Interviewer: The binder covers a helical surface and neighbouring loops on a NifU family protein from Chloroflexota, possibly a single domain of it.

The target sequence is MTDQTTTDEQRLKDLLQNISSYMEQYHNGWVKYVEFDGKVLKVQLGGACNGCDLTQTTLNGWIAGTIKPFFPQIESVEAV

The starting antibody Fv is VH: QVQLVQSGAEVKKPGSSVKVSCKASGGSLDDYLVSWVRQAPGQGLEWMGGIAPLVRYPNYAQKFQGRVTITADESSAYMELSSLRSEDTAVYYCATLELRKENYGFQYWGQGTLVTVSS VL: DIQMTQSPSTLSASVGDRVTITCRASQNVEKYVAWYQQKPGKAPNLLIYKASNLYTGVPSRFSGSGSGTEFTLTISSLQPDDLATYYCQQLVDGRTFGQGTKVEVK

Folding the sequences together gives this model.
Amino acid sequence: MTDQTTTDEQRLKDLLQNISSYMEQYHNGWVKYVEFDGKVLKVQLGGACNGCDLTQTTLNGWIAGTIKPFFPQIESVEAV
Amino acid sequence: QVQLVQSGAEVKKPGSSVKVSCKASGGSLDDYLVSWVRQAPGQGLEWMGGIAPLVRYPNYAQKFQGRVTITADESSAYMELSSLRSEDTAVYYCATLELRKENYGFQYWGQGTLVTVSS
Amino acid sequence: DIQMTQSPSTLSASVGDRVTITCRASQNVEKYVAWYQQKPGKAPNLLIYKASNLYTGVPSRFSGSGSGTEFTLTISSLQPDDLATYYCQQLVDGRTFGQGTKVEVK
Repeated sequence: MTDQTTTDEQRLKDLLQNISSYMEQYHNGWVKYVEFDGKVLKVQLGGACNGCDLTQTTLNGWIAGTIKPFFPQIESVEAV
Repeated sequence: QVQLVQSGAEVKKPGSSVKVSCKASGGSLDDYLVSWVRQAPGQGLEWMGGIAPLVRYPNYAQKFQGRVTITADESSAYMELSSLRSEDTAVYYCATLELRKENYGFQYWGQGTLVTVSS
Repeated sequence: DIQMTQSPSTLSASVGDRVTITCRASQNVEKYVAWYQQKPGKAPNLLIYKASNLYTGVPSRFSGSGSGTEFTLTISSLQPDDLATYYCQQLVDGRTFGQGTKVEVK
């Protein structure tokens, strides 16, 4: 139906939204898409994870590990 | 280290639907990508789709888009295939891949579920 | 979805032979290819992940190589226990399998 050349970007945003919904429900936090240059995904992190005791670096790694099996081209996830 | 136990064999008529379950024992599915793979008699493996249960993110092979629905809870995944035809007769496997381990291969497989579609 | 073309379809070799099975991806899949062994009536077993990493418990006579679009599974010295069908799978887009290679020991 829609242009297939934008499908991967939309799928990535959809996955991030689902990750954010999980974080909002269980960790009182969120993540938002900022930009993707083909290798590095930049996101914005917010809220607080009072019960999970995660550092920002650990959280970036967790997000990257959840995304990468679907989008192997992503090398890293960085919070801005 | 997870064992996957699937629901039993089914015999279905054309036009109906089937729902196969895949239960994890000895752990949860939270850290896994769960896929469904089928194999018709004498044929090769065919990936149908999968889901990351923790974040409720399904994805599907193009061939099955619109006919298959994959869902999950903490300990189980489910695959429902609608509008069944005789060529859907196959063994249906669930299989898991660990997220966040950089292991890009399905390590654990269920025992398979034979679905027979006949008039 | 990225397609995988596997060859040969059937291979007959003697015990001790070096066996090579190849897969070609329709698009670049980097190293995201897995190899499986399946014996009759059984679920597949993972042999190789990420093109060249030997999965735990798999005999060292199995090895994998390749990147991009061409991938190879090698059995350095075929054993009777290696009678099986072998599949490659790409894990980039559509997680598609090759059509399989049946290995017969002669």

How do they meet?

Designer: All structures and effects here are computed predictions, not measurements. Numbering is sequential along each chain; binder residues carry VH or VL, and the rest are the target's. CDR-H2 lies along the helix bearing Leu15 and Asn18 and reaches Phe70. CDR-H3 covers Trp62 to Pro69, and VL sits near Pro72.

Interviewer: Quick check on VH R100E: gain, loss or wash?

Designer: A predicted loss. Glutamate still rests on Trp62 and Gly65, but lacks arginine's hydrogen bonds to Thr66 and the Gly65 backbone, which probably explains the drop.

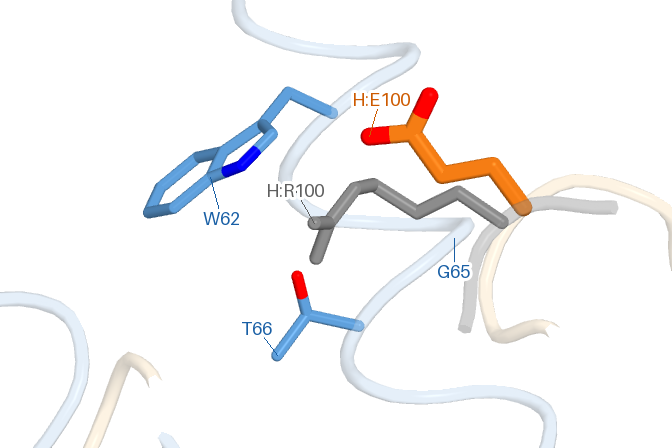
VH R100E beside Trp62, Gly65 and Thr66, with the old side chain gray, the new one orange and target residues blue. Here and below, any dashes link polar atoms that lie close in one sampled model; a bond that most other predictions lack is treated as absent in the text.

Interviewer: Does VH R56K weaken the interaction?

Designer: No, it is predicted to be essentially unaffected, so arginine stays. This CDR-H2 residue bonds to Asn18 through its backbone, which lysine does equally well.

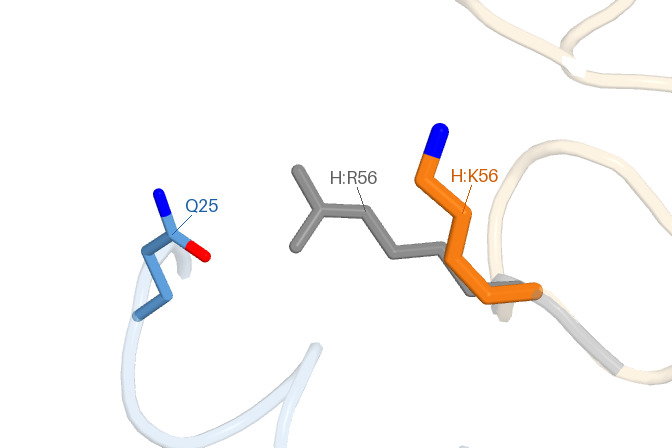
VH R56K with the target's Gln25.

Interviewer: Does the VH N59D mutant lose or gain affinity?

Designer: It gains predicted affinity and becomes the parent sequence. Aspartate keeps asparagine's shape and its contact with Phe70, while the added charge makes a salt bridge with Arg11, the likely source of the gain.

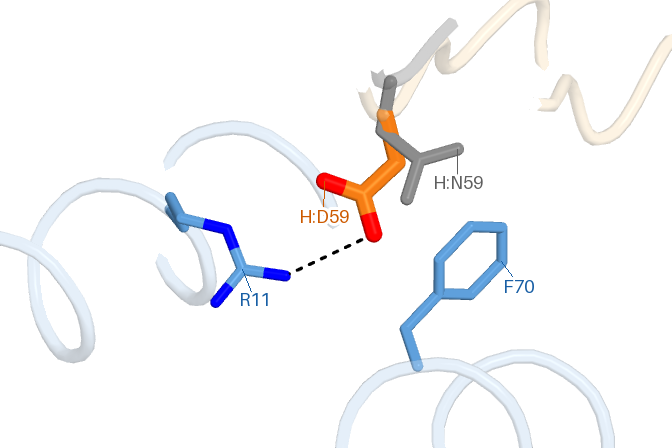
VH N59D with Arg11 and Phe70.

Interviewer: Do VH D59S, VH Y104S and VL Y32W together do anything to binding?

Designer: Yes, they weaken modelled binding greatly. The Arg11 salt bridge goes, VH Ser104 leaves Lys68 and Pro69 uncovered, and VL Trp32 fails to hold Pro72 as tyrosine does. Any of these could contribute.

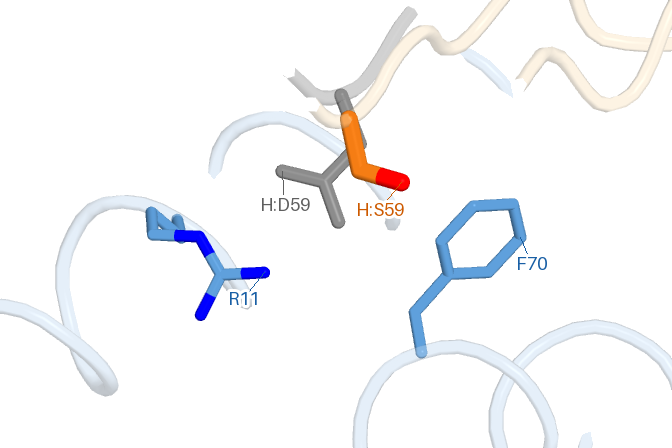
VH D59S with Arg11 and Phe70.

Interviewer: VH A52Y: gain, loss or wash?

Designer: A large predicted loss. Alanine sits against Phe70. Tyrosine also reaches Thr66, but VH Leu54 comes off Trp62 and VH Arg100 loses its Gly65 backbone bond, despite making other contacts. The ring seems too bulky for this spot.

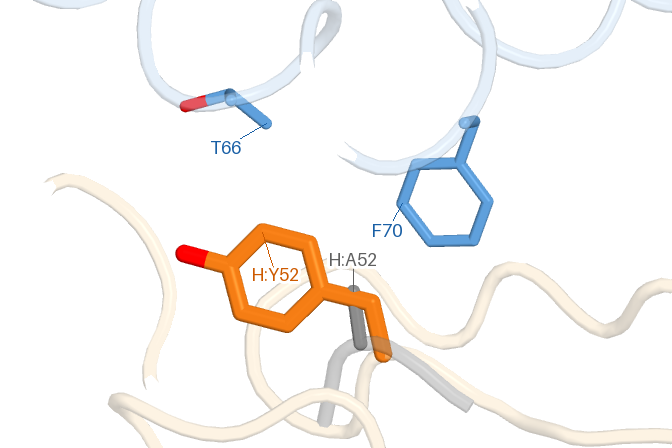
VH A52Y with Thr66 and Phe70.

Interviewer: Does VH Y57Q weaken the interaction?

Designer: Yes, sharply, in the prediction. Tyrosine lies across Asp14, Leu15 and Phe70 and bonds to the Arg11 backbone. Glutamine keeps only Leu15 and Phe70, and bonds to Asn18, which VH Arg56 releases. I infer that a flexible amide cannot replace the broad ring.

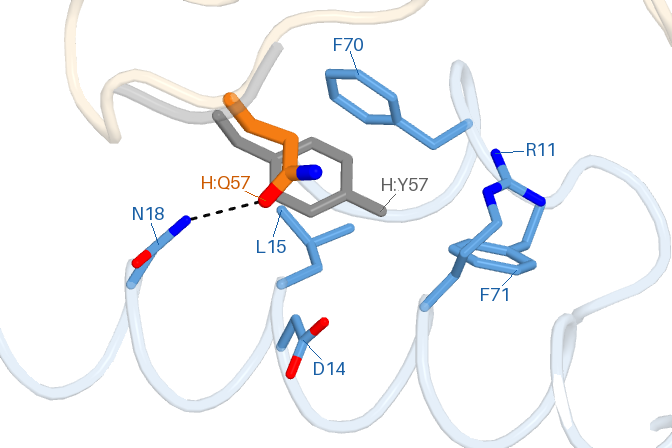
VH Y57Q with Arg11, Asp14, Leu15, Asn18 and Phe70.

Interviewer: Does VH R100S lose or gain affinity against the parent sequence?

Designer: It loses predicted affinity. Serine holds none of arginine's contacts with Trp62, Gly65 and Thr66, and VH Leu54 slips off Trp62 too. It is probably too short.

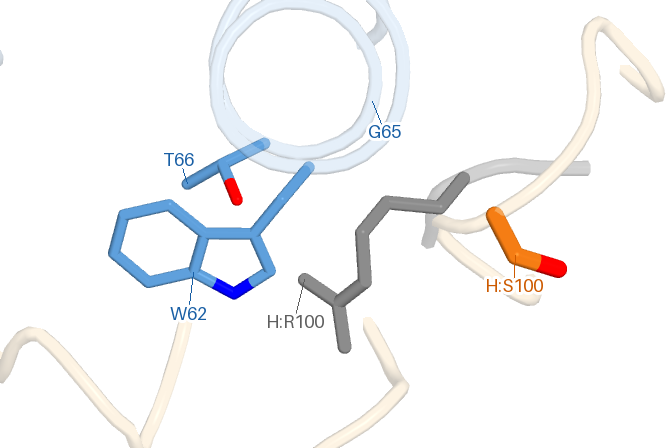
VH R100S with Trp62, Gly65 and Thr66.

Interviewer: Do VH R56T, VH Y104R, VL Y32M and VL V92Y affect binding?

Designer: Yes, the set weakens predicted binding. VH Thr56 keeps the Asn18 bond, and VL Met32 and VL Tyr92 both touch Pro72. However, VH Arg104 abandons Lys68 and Pro69, and VH Arg100 loses its Gly65 backbone bond. Losing the tyrosine ring is a plausible cause, though not an isolated one.

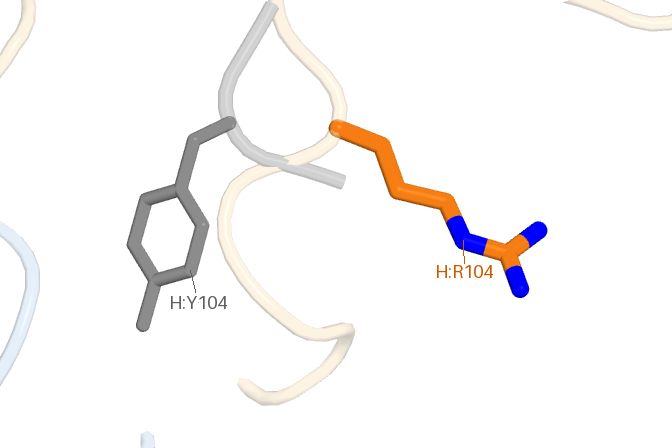
VH Y104R, with the old binder laid onto the new pose and no target residue close enough to draw.

Interviewer: Quick check on VL D93S: gain, loss or wash?

Designer: A predicted wash, so it is not kept. Either side chain in this CDR-L3 spot only grazes Gln4.

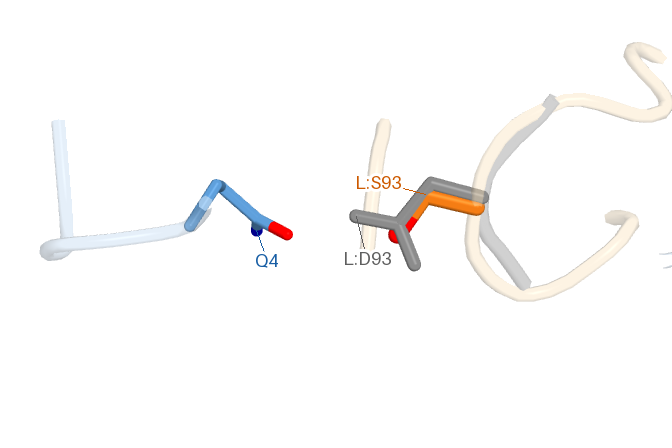
VL D93S with Gln4.

Interviewer: Do VH L54R, VH V55D and VL L91N weaken the interaction?

Designer: Yes, the prediction is far worse, with no reliable placement of the binder. In the parent sequence, VH Leu54 and VH Val55 cover Ile19, Tyr22 and Trp62, while VL Leu91 is peripheral. Burying charge on that hydrophobic patch may be costly, but there are no dependable new contacts to check.

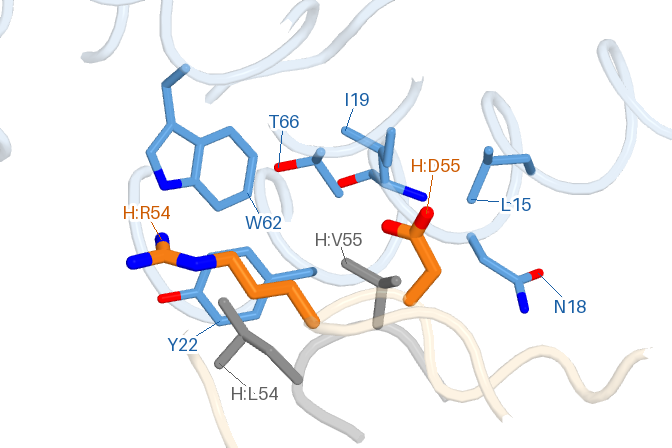
VH V55D and VH L54R laid onto the earlier design's pose, with Asn18, Ile19, Tyr22 and Trp62.

Interviewer: With VH L33V, VH L99K, VH R100Y and VL L91Y, is affinity lost or gained?

Designer: Gained, in the model, and all four enter the parent sequence. VH Val33 in CDR-H1 touches Pro69 as well as Phe70. VH Tyr100 covers Trp62 and Gly65 without arginine's hydrogen bonds, while VH Lys99 keeps Pro69, adds Gly65 and bonds to Thr66. VL Tyr91 only brushes Pro72, and VL Arg95 loses its bond to the Pro69 backbone. Lysine may be taking over arginine's polar role, but no change can be credited alone.

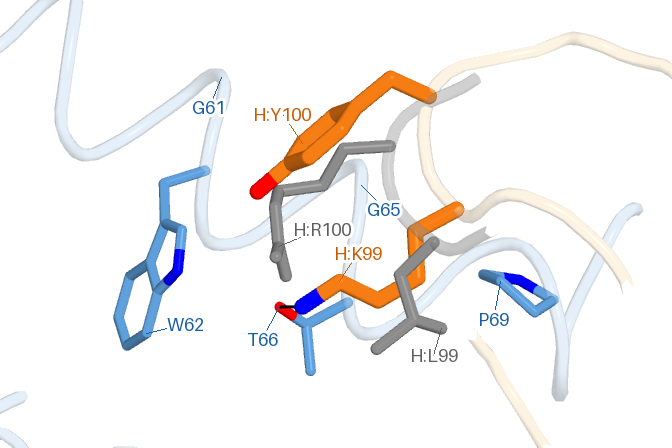
VH R100Y and VH L99K with Trp62, Gly65, Thr66 and Pro69.

Interviewer: Do VH V55I, VH Y57W and VL V92I do anything to binding?

Designer: Not really; they are predicted neutral and are not kept. VH Ile55 covers much the same hydrophobic patch, and VH Trp57 keeps tyrosine's packing and adds a bond to Asp14. That may offset the lost backbone bonds from VH positions 55 and 56 to Asn18. VL position 92 stays marginal.

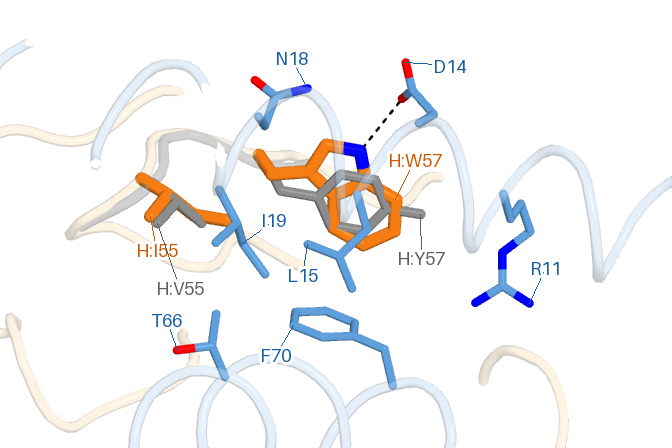
VH V55I and VH Y57W with Asp14, Leu15, Asn18, Ile19 and Phe70.

Interviewer: VH V55A, VH Y57K and VL Y91R: gain, loss or wash?

Designer: A large predicted loss, and the model cannot settle on a complex. Shrinking the valine and replacing the VH ring with a charge plausibly strips the cover from Leu15, Ile19 and Phe70. The VL arginine's share is unknown.

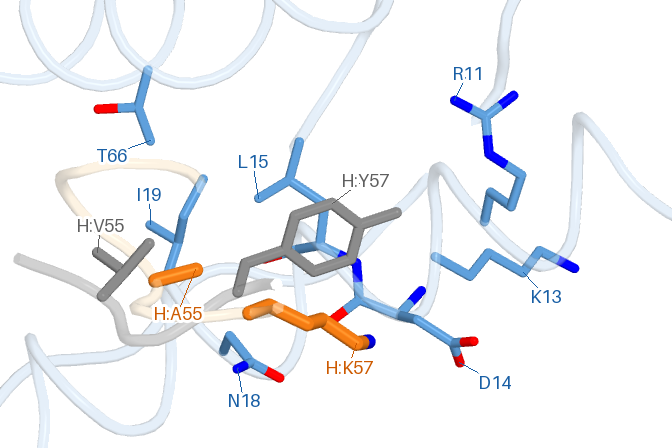
VH V55A and VH Y57K laid onto the earlier design's pose, with Asp14, Leu15, Asn18 and Ile19.

Interviewer: Do Y57F, D59N, K99V and Y100L, all in VH, weaken the interaction?

Designer: Yes, the predicted weakening is large. VH Phe57 loses Asn18, and VH Asn59 reduces the Arg11 salt bridge to a hydrogen bond. VH Val99 touches Thr66 without bonding and gives up Gly65 and Pro69, while VH Leu100 misses Trp62. The asparagine fits the earlier preference for aspartate, but the other losses may matter too.

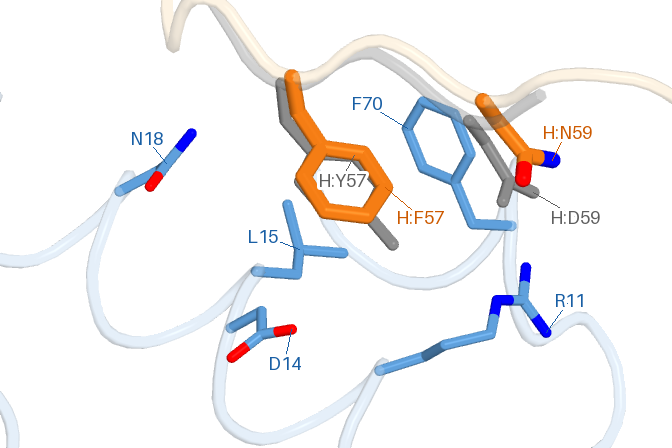
VH Y57F and VH D59N with Arg11, Asp14, Leu15, Asn18 and Phe70.

Interviewer: Does the mutant with VH L54E, VL Y32F and VL D93S lose or gain affinity?

Designer: It gains predicted affinity and becomes the parent sequence. VH Glu54 stays against Tyr22 and hydrogen bonds to Trp62, although VH Tyr100 leaves that ring. So this patch can accommodate a charge that finds a partner. VL Phe32 still covers Pro72 and Gln73, minus a bond to the Pro72 backbone. VL Asp93 by now engages Gln4 and Arg11 but sits near the like-charged Asp8; serine trades all that for a bond to Asp8. It was neutral alone in an earlier parent sequence, so the credit is uncertain.

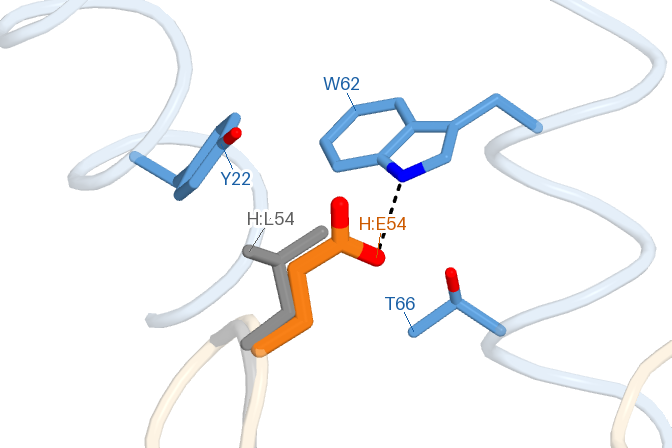
VH L54E with Tyr22, Trp62 and Thr66.

Interviewer: Do V55Y, R56K, E102N and Y104E, all in VH, do anything to binding?

Designer: Yes, they weaken it greatly in the prediction. VH Tyr55 loses valine's contact with Trp62, and VH Glu54 switches its bond from Trp62 to Tyr22. VH Glu104 gives up Lys68 and Pro69 and hardly reaches Pro72. VH Lys56 keeps its backbone bond, and VH position 102 has little contact to lose, so I suspect the two other changes.

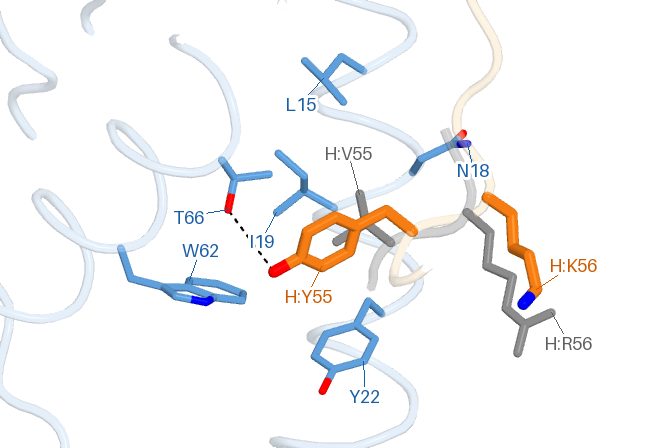
VH V55Y and VH R56K with Asn18, Ile19, Tyr22 and Trp62.

Interviewer: VH A52K, VH L97Y and VL S93E: gain, loss or wash?

Designer: A large predicted loss, with no trustworthy docked arrangement. Lysine may crowd Phe70, tyrosine replaces a leucine lying on Pro69, and glutamate returns negative charge near Asp8. These remain guesses without a reliable structure.

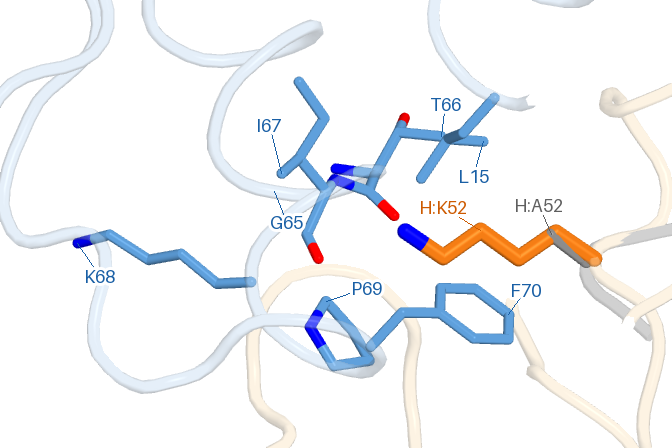
VH A52K laid onto the earlier design's pose, with Thr66, Pro69 and Phe70.

Interviewer: Which design is best overall?

Designer: The one carrying VH L33V, L54E, N59D, L99K and R100Y with VL Y32F, L91Y and D93S. It is predicted to bind far better than the start, with a confidently modelled interface.

Its sequence is VH: QVQLVQSGAEVKKPGSSVKVSCKASGGSLDDYVVSWVRQAPGQGLEWMGGIAPEVRYPDYAQKFQGRVTITADESSAYMELSSLRSEDTAVYYCATLEKYKENYGFQYWGQGTLVTVSS VL: DIQMTQSPSTLSASVGDRVTITCRASQNVEKFVAWYQQKPGKAPNLLIYKASNLYTGVPSRFSGSGSGTEFTLTISSLQPDDLATYYCQQYVSGRTFGQGTKVEVK

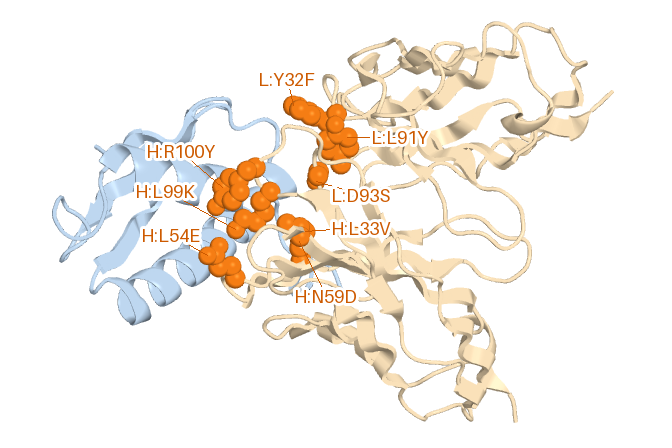
The final complex, with the target pale blue, the binder pale orange and side chains that differ from the start as orange spheres.

Interviewer: What does this target want from a binder?

Designer: The predictions favor close hydrophobic cover around Phe70: a small residue at VH 52, tyrosine or perhaps tryptophan at VH 57, and valine or isoleucine at VH 55 against Ile19. They favor aspartate at VH 59 facing Arg11, the only gain traced to a single change. CDR-H3 does best with tyrosine at VH 104 over Lys68 and Pro69, a large residue at VH 100, and a long hydrogen-bond donor at VH 99 or 100 reaching Thr66. With less certainty, they favor glutamate at VH 54 by Trp62, phenylalanine at VL 32 on Pro72 and serine at VL 93 by Asp8.

They argue against bulk at VH 52, glutamine at VH 57, and serine or glutamate at VH 100. Mutants that remove the VH 104 ring, or put a tiny, charged or aromatic residue at VH 55, also fare worse, though always alongside other changes.